Researcher: The site on the archaeal aspartate carbamoyltransferase regulatory chain is mostly loop, mixing tyrosines and aliphatic side chains with polar groups. How does a minibinder cover the greasy parts while satisfying the polar ones?

The target sequence is MVEENLEESLRIRKIERGTVIDHITPGTALYVLNILNITGIEGDIISVAMNVPSGKLKSGYKDVVKIENRELDSNEINIISLISPNATISIIREMNVVSKKRVEIPDEIHNVDIKCINPNCITNSNEPVKTHYKVKKREPLEIECQYCYKTMTYKDILGSLKK

The starting binder is GEEERIRRIVEKVKRGEPPDYENLSAEEKALAAAALFLPDIASREEILEILRGLARGEEVEPTSEELEEPLRRAKRVYELVLRELKEEEQ

Predicted structure:
Amino acid sequence: MVEENLEESLRIRKIERGTVIDHITPGTALYVLNILNITGIEGDIISVAMNVPSGKLKSGYKDVVKIENRELDSNEINIISLISPNATISIIREMNVVSKKRVEIPDEIHNVDIKCINPNCITNSNEPVKTHYKVKKREPLEIECQYCYKTMTYKDILGSLKK
Amino acid sequence: GEEERIRRIVEKVKRGEPPDYENLSAEEKALAAAALFLPDIASREEILEILRGLARGEEVEPTSEELEEPLRRAKRVYELVLRELKEEEQ
């Protein structure tokens, strides 16, 4: 019916400063927060809208996350691509978008809170070894641990996030 | 000592068990990570010689074609783990 207007009718408060993560794969917003280690205990206002209409994603739906008073850095933006490769990141200052970037899956990912599926891997010990993954395939997504060369699928990645 | 700990690394790796990283020195941790590539294609004694060679900084050459890629990965991971652990000490 008036589906194109539903995105515009979604009433989410404007933010003065922070980050908007838009065009998140529907149903995965909480995984995005998880991989960023954002739990809400930090005290910043976090708004999550799940399964809202989208004119841009093929499914017709999206999730949206707004994080007030926190600007995501390049590494944080890159790791979002592992959960939601079509996401758009907007940095807001003084109520203006000062940066807007679509995520892209990088060739390598460093220091991410994704546990290797190999229980024998040194990265799953108490040692201060930073994770290092190489992207083997983008579609379907496959990454390879550089310490033990085990591969992980998208499903493995989602399952490896903390609970 | 160190020789006995290397033997224990090899025993755990041959059994498919997690290495006991907490009780190893930084170099021994790197050896344990490197050893993960070897148990299906090398005997216990071959793995011991490879690990001893890595620890001494010697050139370690594959004794067969099947060992070429696993040994290359083992050497790379050995250096990667040492580098990471040195950075954390600083």
């Amino acid at each position: 019916m008036v589906e194109e207007n539903l995105e515009e009718s979604l009433r989410i408060r404007k933010i003065e400063r922070g980050t908007v993560i838009d065009h998140i794969t529907p149903g995965t917003a909480l995984y995005v927060l998880n991989i960023l280690n954002i739990t809400g205990i930090e005290g910043d206002i976090i708004s999550v809208a799940m399964n809202v209409p989208s004119g841009k994603l093929k499914s017709g739906y999206k999730d949206v996350v707004k994080i007030e008073n926190r600007e995501l850095d390049s590494n944080e933006i890159n790791i979002i691509s592992l959960i939601s490769p079509n996401a758009t990141i907007s940095i807001i200052r003084e109520m203006n978008v000062v940066s807007k970037k679509r995520v892209e899956i990088p060739d390598e990912i460093h220091n991410v809170d994704i546990k290797c599926i190999n229980p024998n891997c040194i990265t799953n010990s108490n040692e201060p070894v930073k994770t290092h993954y190489k992207v083997k395939k983008r579609e379907p997504l496959e990454i390879e641990c550089q310490y033990c060369y085990k591969t992980m699928t998208y499903k493995d990645i989602l399952g490896s996030l903390k609970k | 000592g160190e020789e006995e700990r290397i033997r224990r690394i090899v025993e755990k790796v041959k059994r498919g068990e997690p290495p006991d990283y907490e009780n190893l020195s930084a170099e021994e941790k790197a050896l344990a990570a490197a050893a993960l590539f070897l148990p299906d294609i090398a005997s216990r004694e071959e793995i011991l010689e490879i690990l001893r060679g890595l620890a001494r900084g010697e050139e370690v050459e594959p004794t067969s074609e099947e060992l070429e890629e696993p040994l290359r990965r083992a050497k790379r991971v050995y250096e990667l783990v040492l580098r990471e652990l040195k950075e954390e000490e600083q």

Modeller: Every structure and binding effect here is computed rather than measured, and may be mistaken. Residues numbered above 100 are the target's, and the rest are the binder's. Initially, a binder loop lies against N120, helix 2 reaches E127 and C148, and helix 4 runs from Y149 past Y147 to P128.

Researcher: What about E22L+R73S? Loop residue E22 grazes E127, and R73 in helix 4 rests on Y149.

Modeller: Predicted affinity falls sharply, and no reliable binding pose emerges. Serine is probably too short to cover the tyrosine ring, though E22L may contribute.

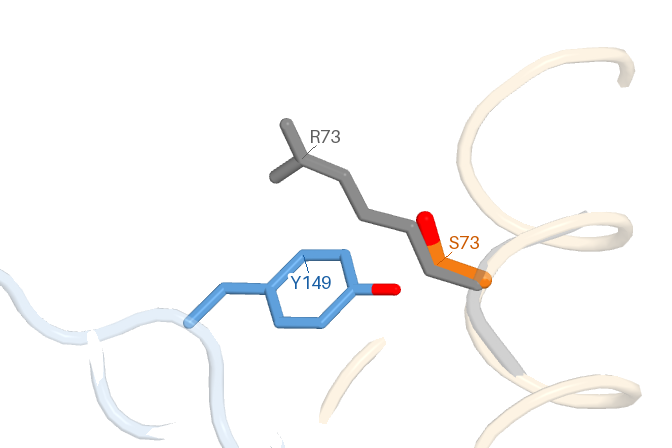
R73S beside target Y149, with the old side chain gray, the new one orange and target residues blue. The close-ups each come from a single predicted structure, whose polar contacts are dashed; only those that persist from model to model count as bonds in the text.

Researcher: Take K29F+L36F+E84D+E88Q. In helix 2, K29 forms a salt bridge with E127 and L36 touches N120. In helix 4, E84 meets V129 and Y147, and E88 meets P128.

Modeller: This mutant is a much poorer predicted binder, with no dependable pose. Phenylalanine cannot form the salt bridge, one plausible cost among several.

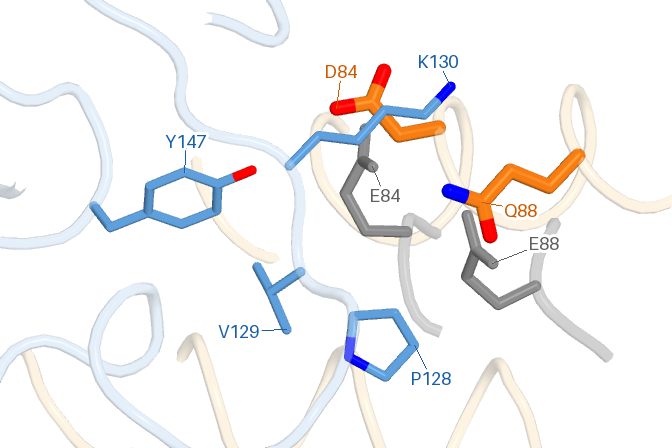
E84D and E88Q near target P128, V129, K130 and Y147.

Researcher: And P18L+K29Y? P18 sits in the loop against N120, while K29 pairs with E127.

Modeller: Predicted affinity decreases steeply, and the binder's placement is uncertain. The positive charge is again gone, and losing proline may also loosen the loop.

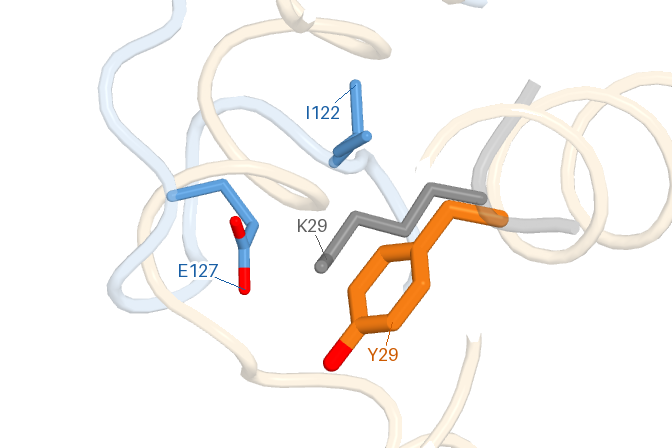
K29Y overlaid on the baseline pose, with target I122 and E127.

Researcher: Consider G16H+Y21Q+R73Y+E84V. G16's backbone hydrogen-bonds to N120, and Y21 bonds to the N120 backbone while lying on I122 and S125. R73 covers Y149, and E84 touches V129 and Y147.

Modeller: The set is predicted to destabilize the complex severely, leaving no trustworthy pose. Both the loop and helix 4 are altered, so the cause cannot be localized.

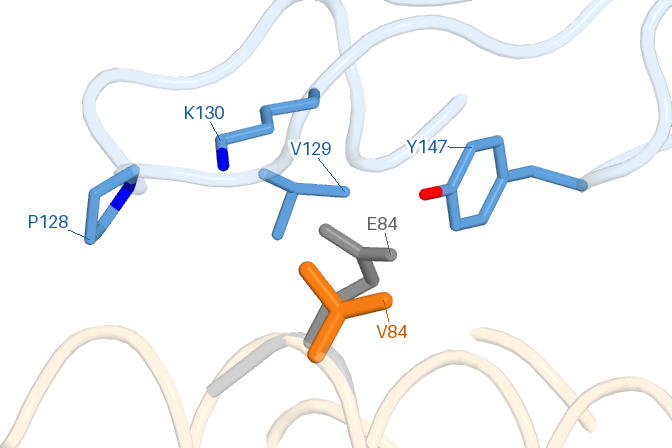
E84V overlaid on the baseline pose, with target P128, V129, K130 and Y147.

Researcher: How does R73H+V81L fare? R73 leans on Y149, and V81 in helix 4 sits against I122 and Y147.

Modeller: Predicted affinity falls. H73 still touches Y149 and L81 adds V129, but the G16 hydrogen bond disappears, E84 loses V129 and L85 loses P128. The bulkier leucine may push the helix outward, so a local gain could cost contacts elsewhere.

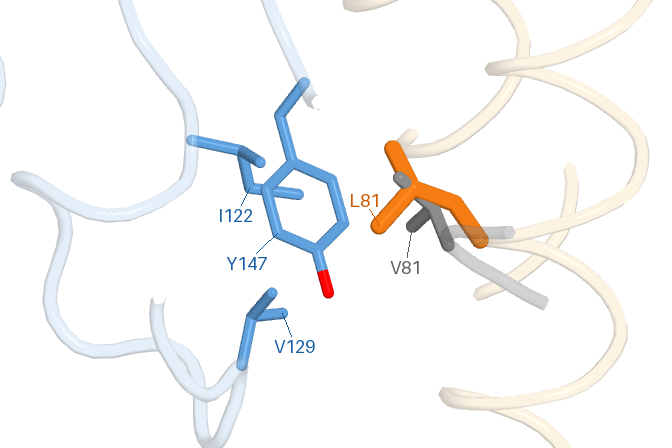
V81L with target I122, V129 and Y147.

Researcher: What of P18L+Y21V+L80K+E84Y? The loop pair touches N120, with Y21 also on I122 and S125. L80 in helix 4 contacts Q146 and Y147, and E84 contacts V129 and Y147.

Modeller: It is a far poorer predicted binder, without a credible pose. Valine cannot supply the side-chain hydrogen bond from position 21, which may be part of the explanation.

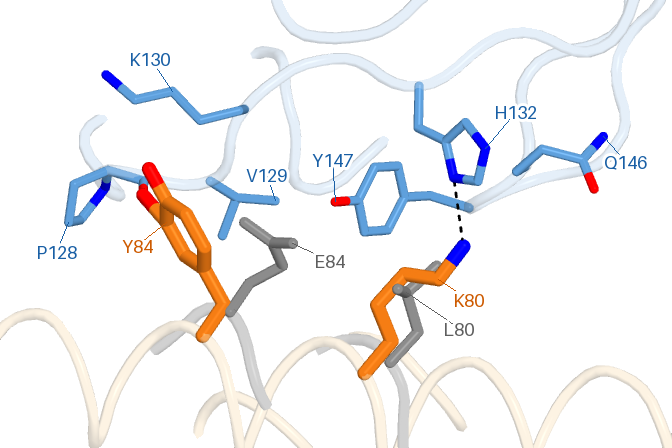
E84Y and L80K with target P128, V129, K130, H132, Q146 and Y147.

Researcher: Suppose we take E17P+K29R+F37W+E84D. E17 in the loop brushes N120, K29 pairs with E127, F37 in helix 2 covers C148 and Y149, and E84 meets V129 and Y147.

Modeller: Predicted affinity decreases greatly, and no pose is convincing. Keeping the charge at 29 is not enough here. Tryptophan might crowd its site, or proline distort the loop.

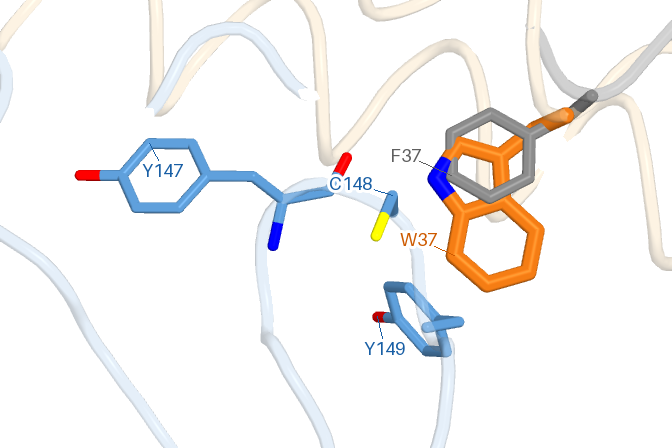
F37W overlaid on the baseline pose, with target Y147, C148 and Y149.

Researcher: What happens with S25T+A33Q? Neither S25, in a loop, nor A33, in helix 2, touches the target consistently.

Modeller: Predicted affinity rises, and this becomes the baseline. Q33 nestles against C121, I122 and Y147 and hydrogen-bonds to the backbones of the latter two, while Y21 gains contact with E127. T25 stays clear of the target. Glutamine is the likelier contributor, though not isolated: its amide can both donate and accept hydrogen bonds, which suits exposed backbone.

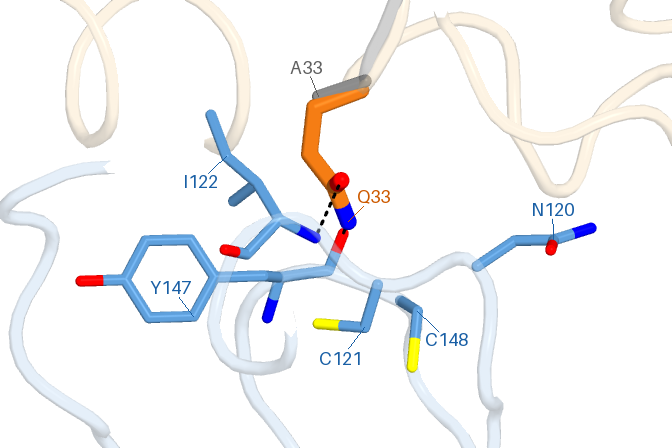
A33Q with target N120, C121, I122, Y147 and C148.

Researcher: And E79R+L80E, both in helix 4? E79 has no lasting target contact, and L80 now rests on Y147 alone.

Modeller: The pair is predicted to stabilize the complex and joins the baseline. E80 still lies on Y147, and R79 stays off the target, so the contacts do not explain the gain.

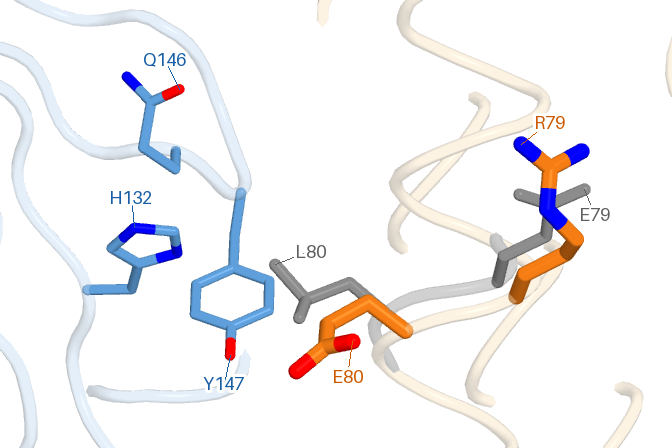
L80E and E79R with target H132, Q146 and Y147.

Researcher: How about Y21R+V60P? Y21 lies across I122, S125 and E127, whereas V60 is in a loop with no regular target contact.

Modeller: Predicted affinity falls a long way, with no secure pose. Either change could be responsible, since even away from the interface a proline can disturb the binder's fold.

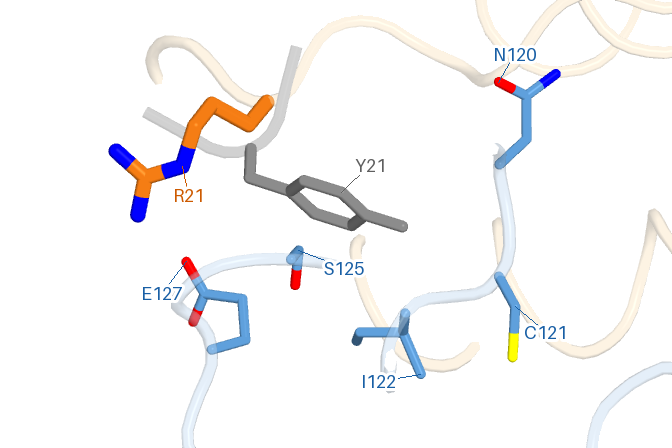
Y21R overlaid on the baseline pose, with target N120, C121, I122, S125 and E127.

Researcher: Take P19K+V77M. Loop residue P19 now only skims N120, and V77 in helix 4 sits against Y147 and Y149.

Modeller: This is a much poorer predicted binder whose placement is unresolved. Methionine may be too long for the space by the tyrosines, although the lysine cannot be excluded.

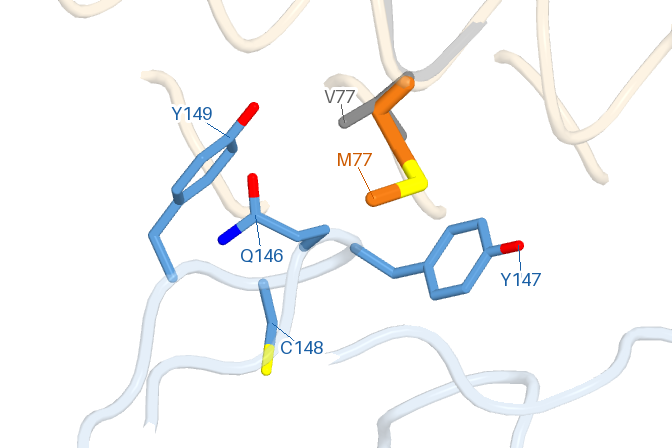
V77M overlaid on the baseline pose, with target Q146, Y147, C148 and Y149.

Researcher: What does Q33N+R73V do? Q33 bonds to the backbones of I122 and Y147, and R73 covers Y149.

Modeller: It is predicted to destabilize the complex strongly, and no reliable pose remains. Asparagine keeps the amide but is one carbon shorter, perhaps too short for those bonds. Valine also lacks arginine's reach.

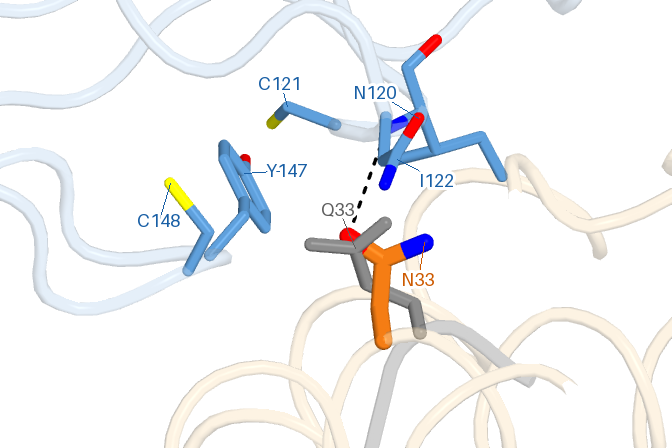
Q33N with target N120, C121, I122, Y147 and C148.

Researcher: And F37L+E80Y? F37 contacts C148 and Y149, and E80 contacts Y147.

Modeller: Predicted affinity is essentially unchanged, so the baseline stays. L37 keeps both contacts, suggesting that a ring is unnecessary there. Y80 retains Y147 and adds packing and a hydrogen bond with H132, while E84 loses V129. Gains and losses may cancel.

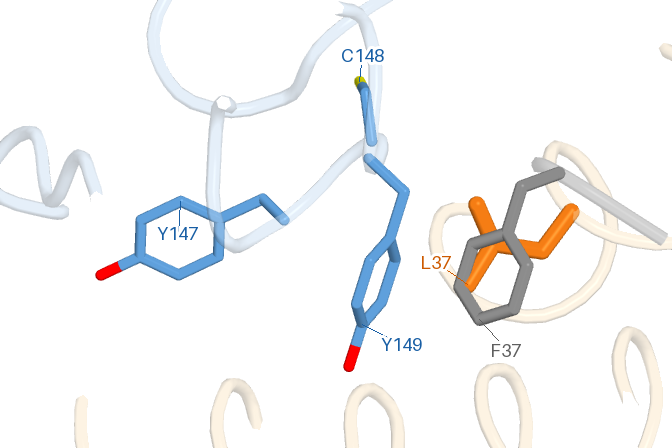
F37L with target Y147, C148 and Y149.

Researcher: Consider R73Y+E80Q, where the old residues lie on Y149 and Y147 respectively.

Modeller: Predicted affinity decreases sharply, without a dependable pose. Since the tyrosine mutant at 80 tolerates losing that charge, suspicion falls more on replacing R73.

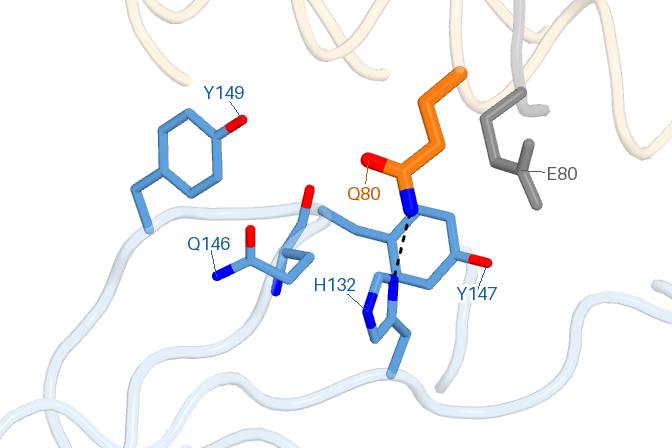
E80Q with target H132, Q146, Y147 and Y149.

Researcher: What about Q33L+L36N? Q33 touches C121 and bonds to the I122 and Y147 backbones, while L36 rests on N120.

Modeller: The mutant is a far poorer predicted binder, with no clear placement. Leucine cannot make glutamine's hydrogen bonds and might bury those backbone groups unpaired. Asparagine at 36 also offers less nonpolar surface.

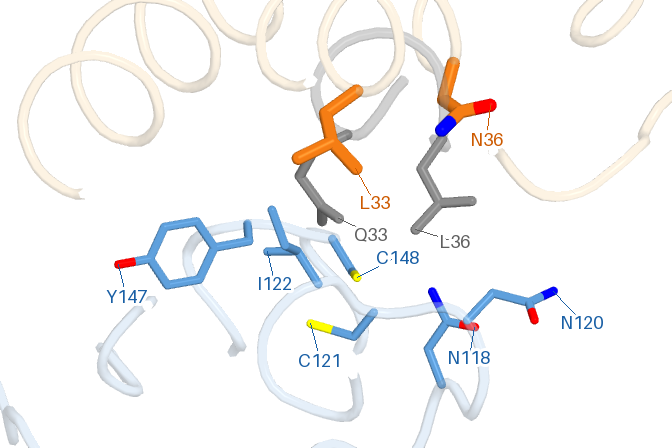
Q33L and L36N with target N118, N120, C121, I122, Y147 and C148.

Researcher: How does D20E+Y21K+V77A+L85I compare? Loop residue D20 has no steady partner, and Y21 covers I122, S125 and E127. V77 meets Y147 and Y149, and L85 in helix 4 meets P128 and V129.

Modeller: Predicted affinity falls heavily, and the pose is uncertain. Alanine could leave a gap by the tyrosines, but the other changes obscure its role.

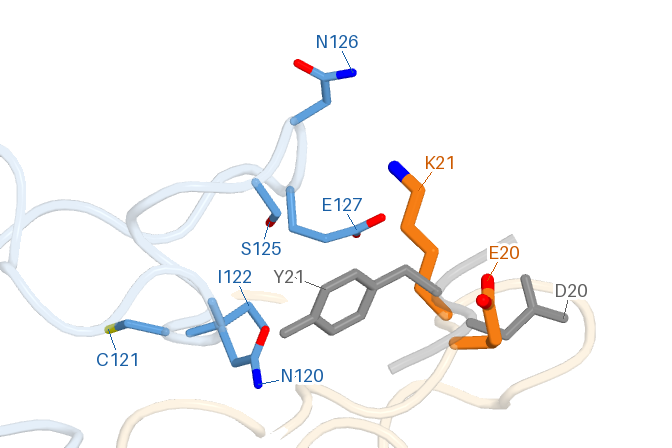
Y21K and D20E overlaid on the baseline pose, with target N120, C121, I122, S125, N126 and E127.

Researcher: And E80D+L85G? E80 lies on Y147, and L85 on P128 and V129.

Modeller: These changes are predicted to destabilize the complex greatly, with no trustworthy pose. Glycine removes the packing side chain, and both new residues favor helices less, so helix 4 may weaken.

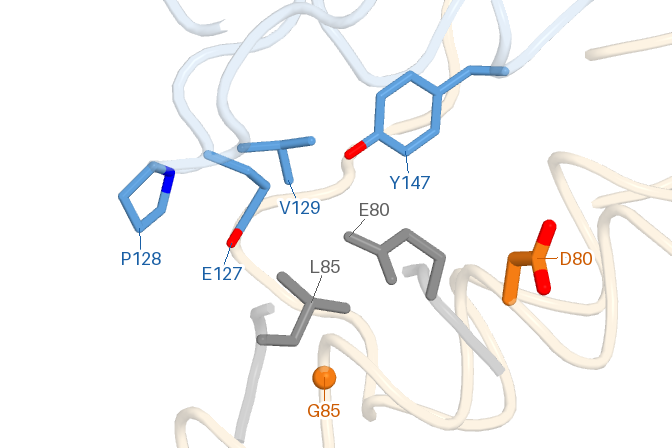
L85G and E80D with target E127, P128, V129 and Y147.

Researcher: What of P19I+Y21R+F37V+E84I? P19 skims N120, Y21 covers I122, S125 and E127, F37 meets C148 and Y149, and E84 touches V129.

Modeller: Predicted affinity increases, and all four enter the baseline. I19 lies against N120 and hydrogen-bonds to it through its backbone, using what is probably the NH that proline lacks. R21 bonds to the N120 backbone and touches I122 and S125. V37 keeps both contacts, and I84 covers V129 and Y147. E17 takes over G16's backbone bond to N120, while L85 loses V129.

Better loop bonding and nonpolar coverage are plausible reasons, but no change is isolated. Y21R appears here and in the mutant with V60P, so its effect seems to depend on its companions.

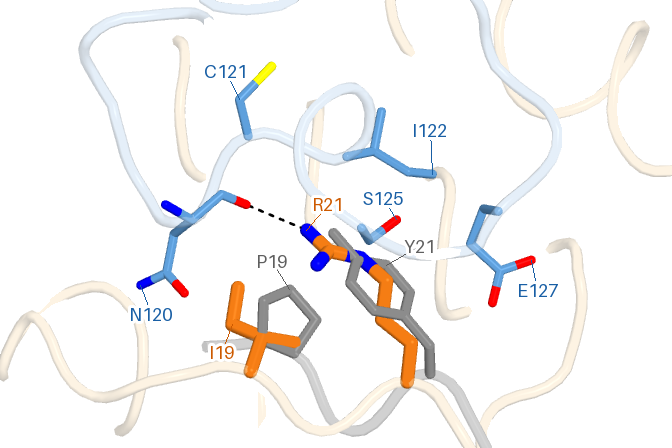
Y21R and P19I with target N120, C121, I122, S125 and E127.

Researcher: Which design is best overall?

Modeller: That last mutant, a far better predicted binder than the start, with a confidently modelled interface. It carries P19I+Y21R+S25T+A33Q+F37V+E79R+L80E+E84I.

Its sequence is GEEERIRRIVEKVKRGEPIDRENLTAEEKALAQAALVLPDIASREEILEILRGLARGEEVEPTSEELEEPLRRAKRVYREVLRILKEEEQ

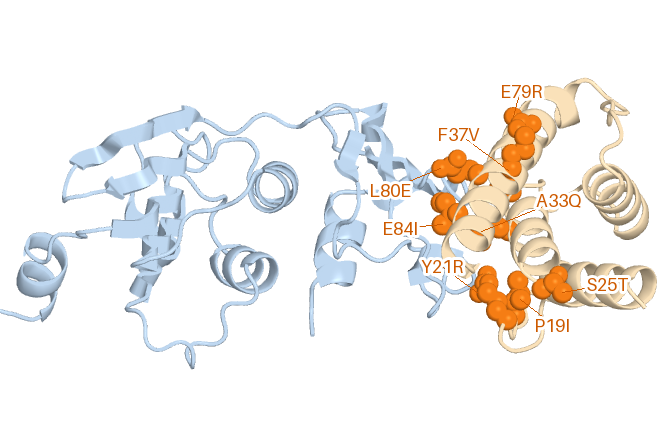
The whole final complex, with the target pale blue, the binder pale orange and side chains that differ from the start as orange spheres.

Researcher: So what does this target want from a binder?

Modeller: The predictions favor hydrogen bonds to its loops, surrounded by modestly sized nonpolar side chains. Glutamine at 33 reaches the backbones of I122 and Y147. N120 is held by the backbones of 17 and 19, a long hydrogen-bond donor at 21, and leucine at 36.

Aliphatic residues at 37, 77, 81 and 84 cover I122, V129, C148 and the two tyrosines, while L85 and E88 rest on P128. Position 80, on Y147, accommodates glutamate or tyrosine. Charged and polar groups complete the interface: K29 pairs with E127, R73 lies on Y149 and finally pairs with E144, and R76 bonds to Y149 and the Q146 backbone.

The predictions argue against replacing K29, Q33 or R73, resizing V77, enlarging 37 or 81, and putting glycine at 85. Each of those warnings comes from combined changes, so it is a caution about the position rather than proof against any single substitution.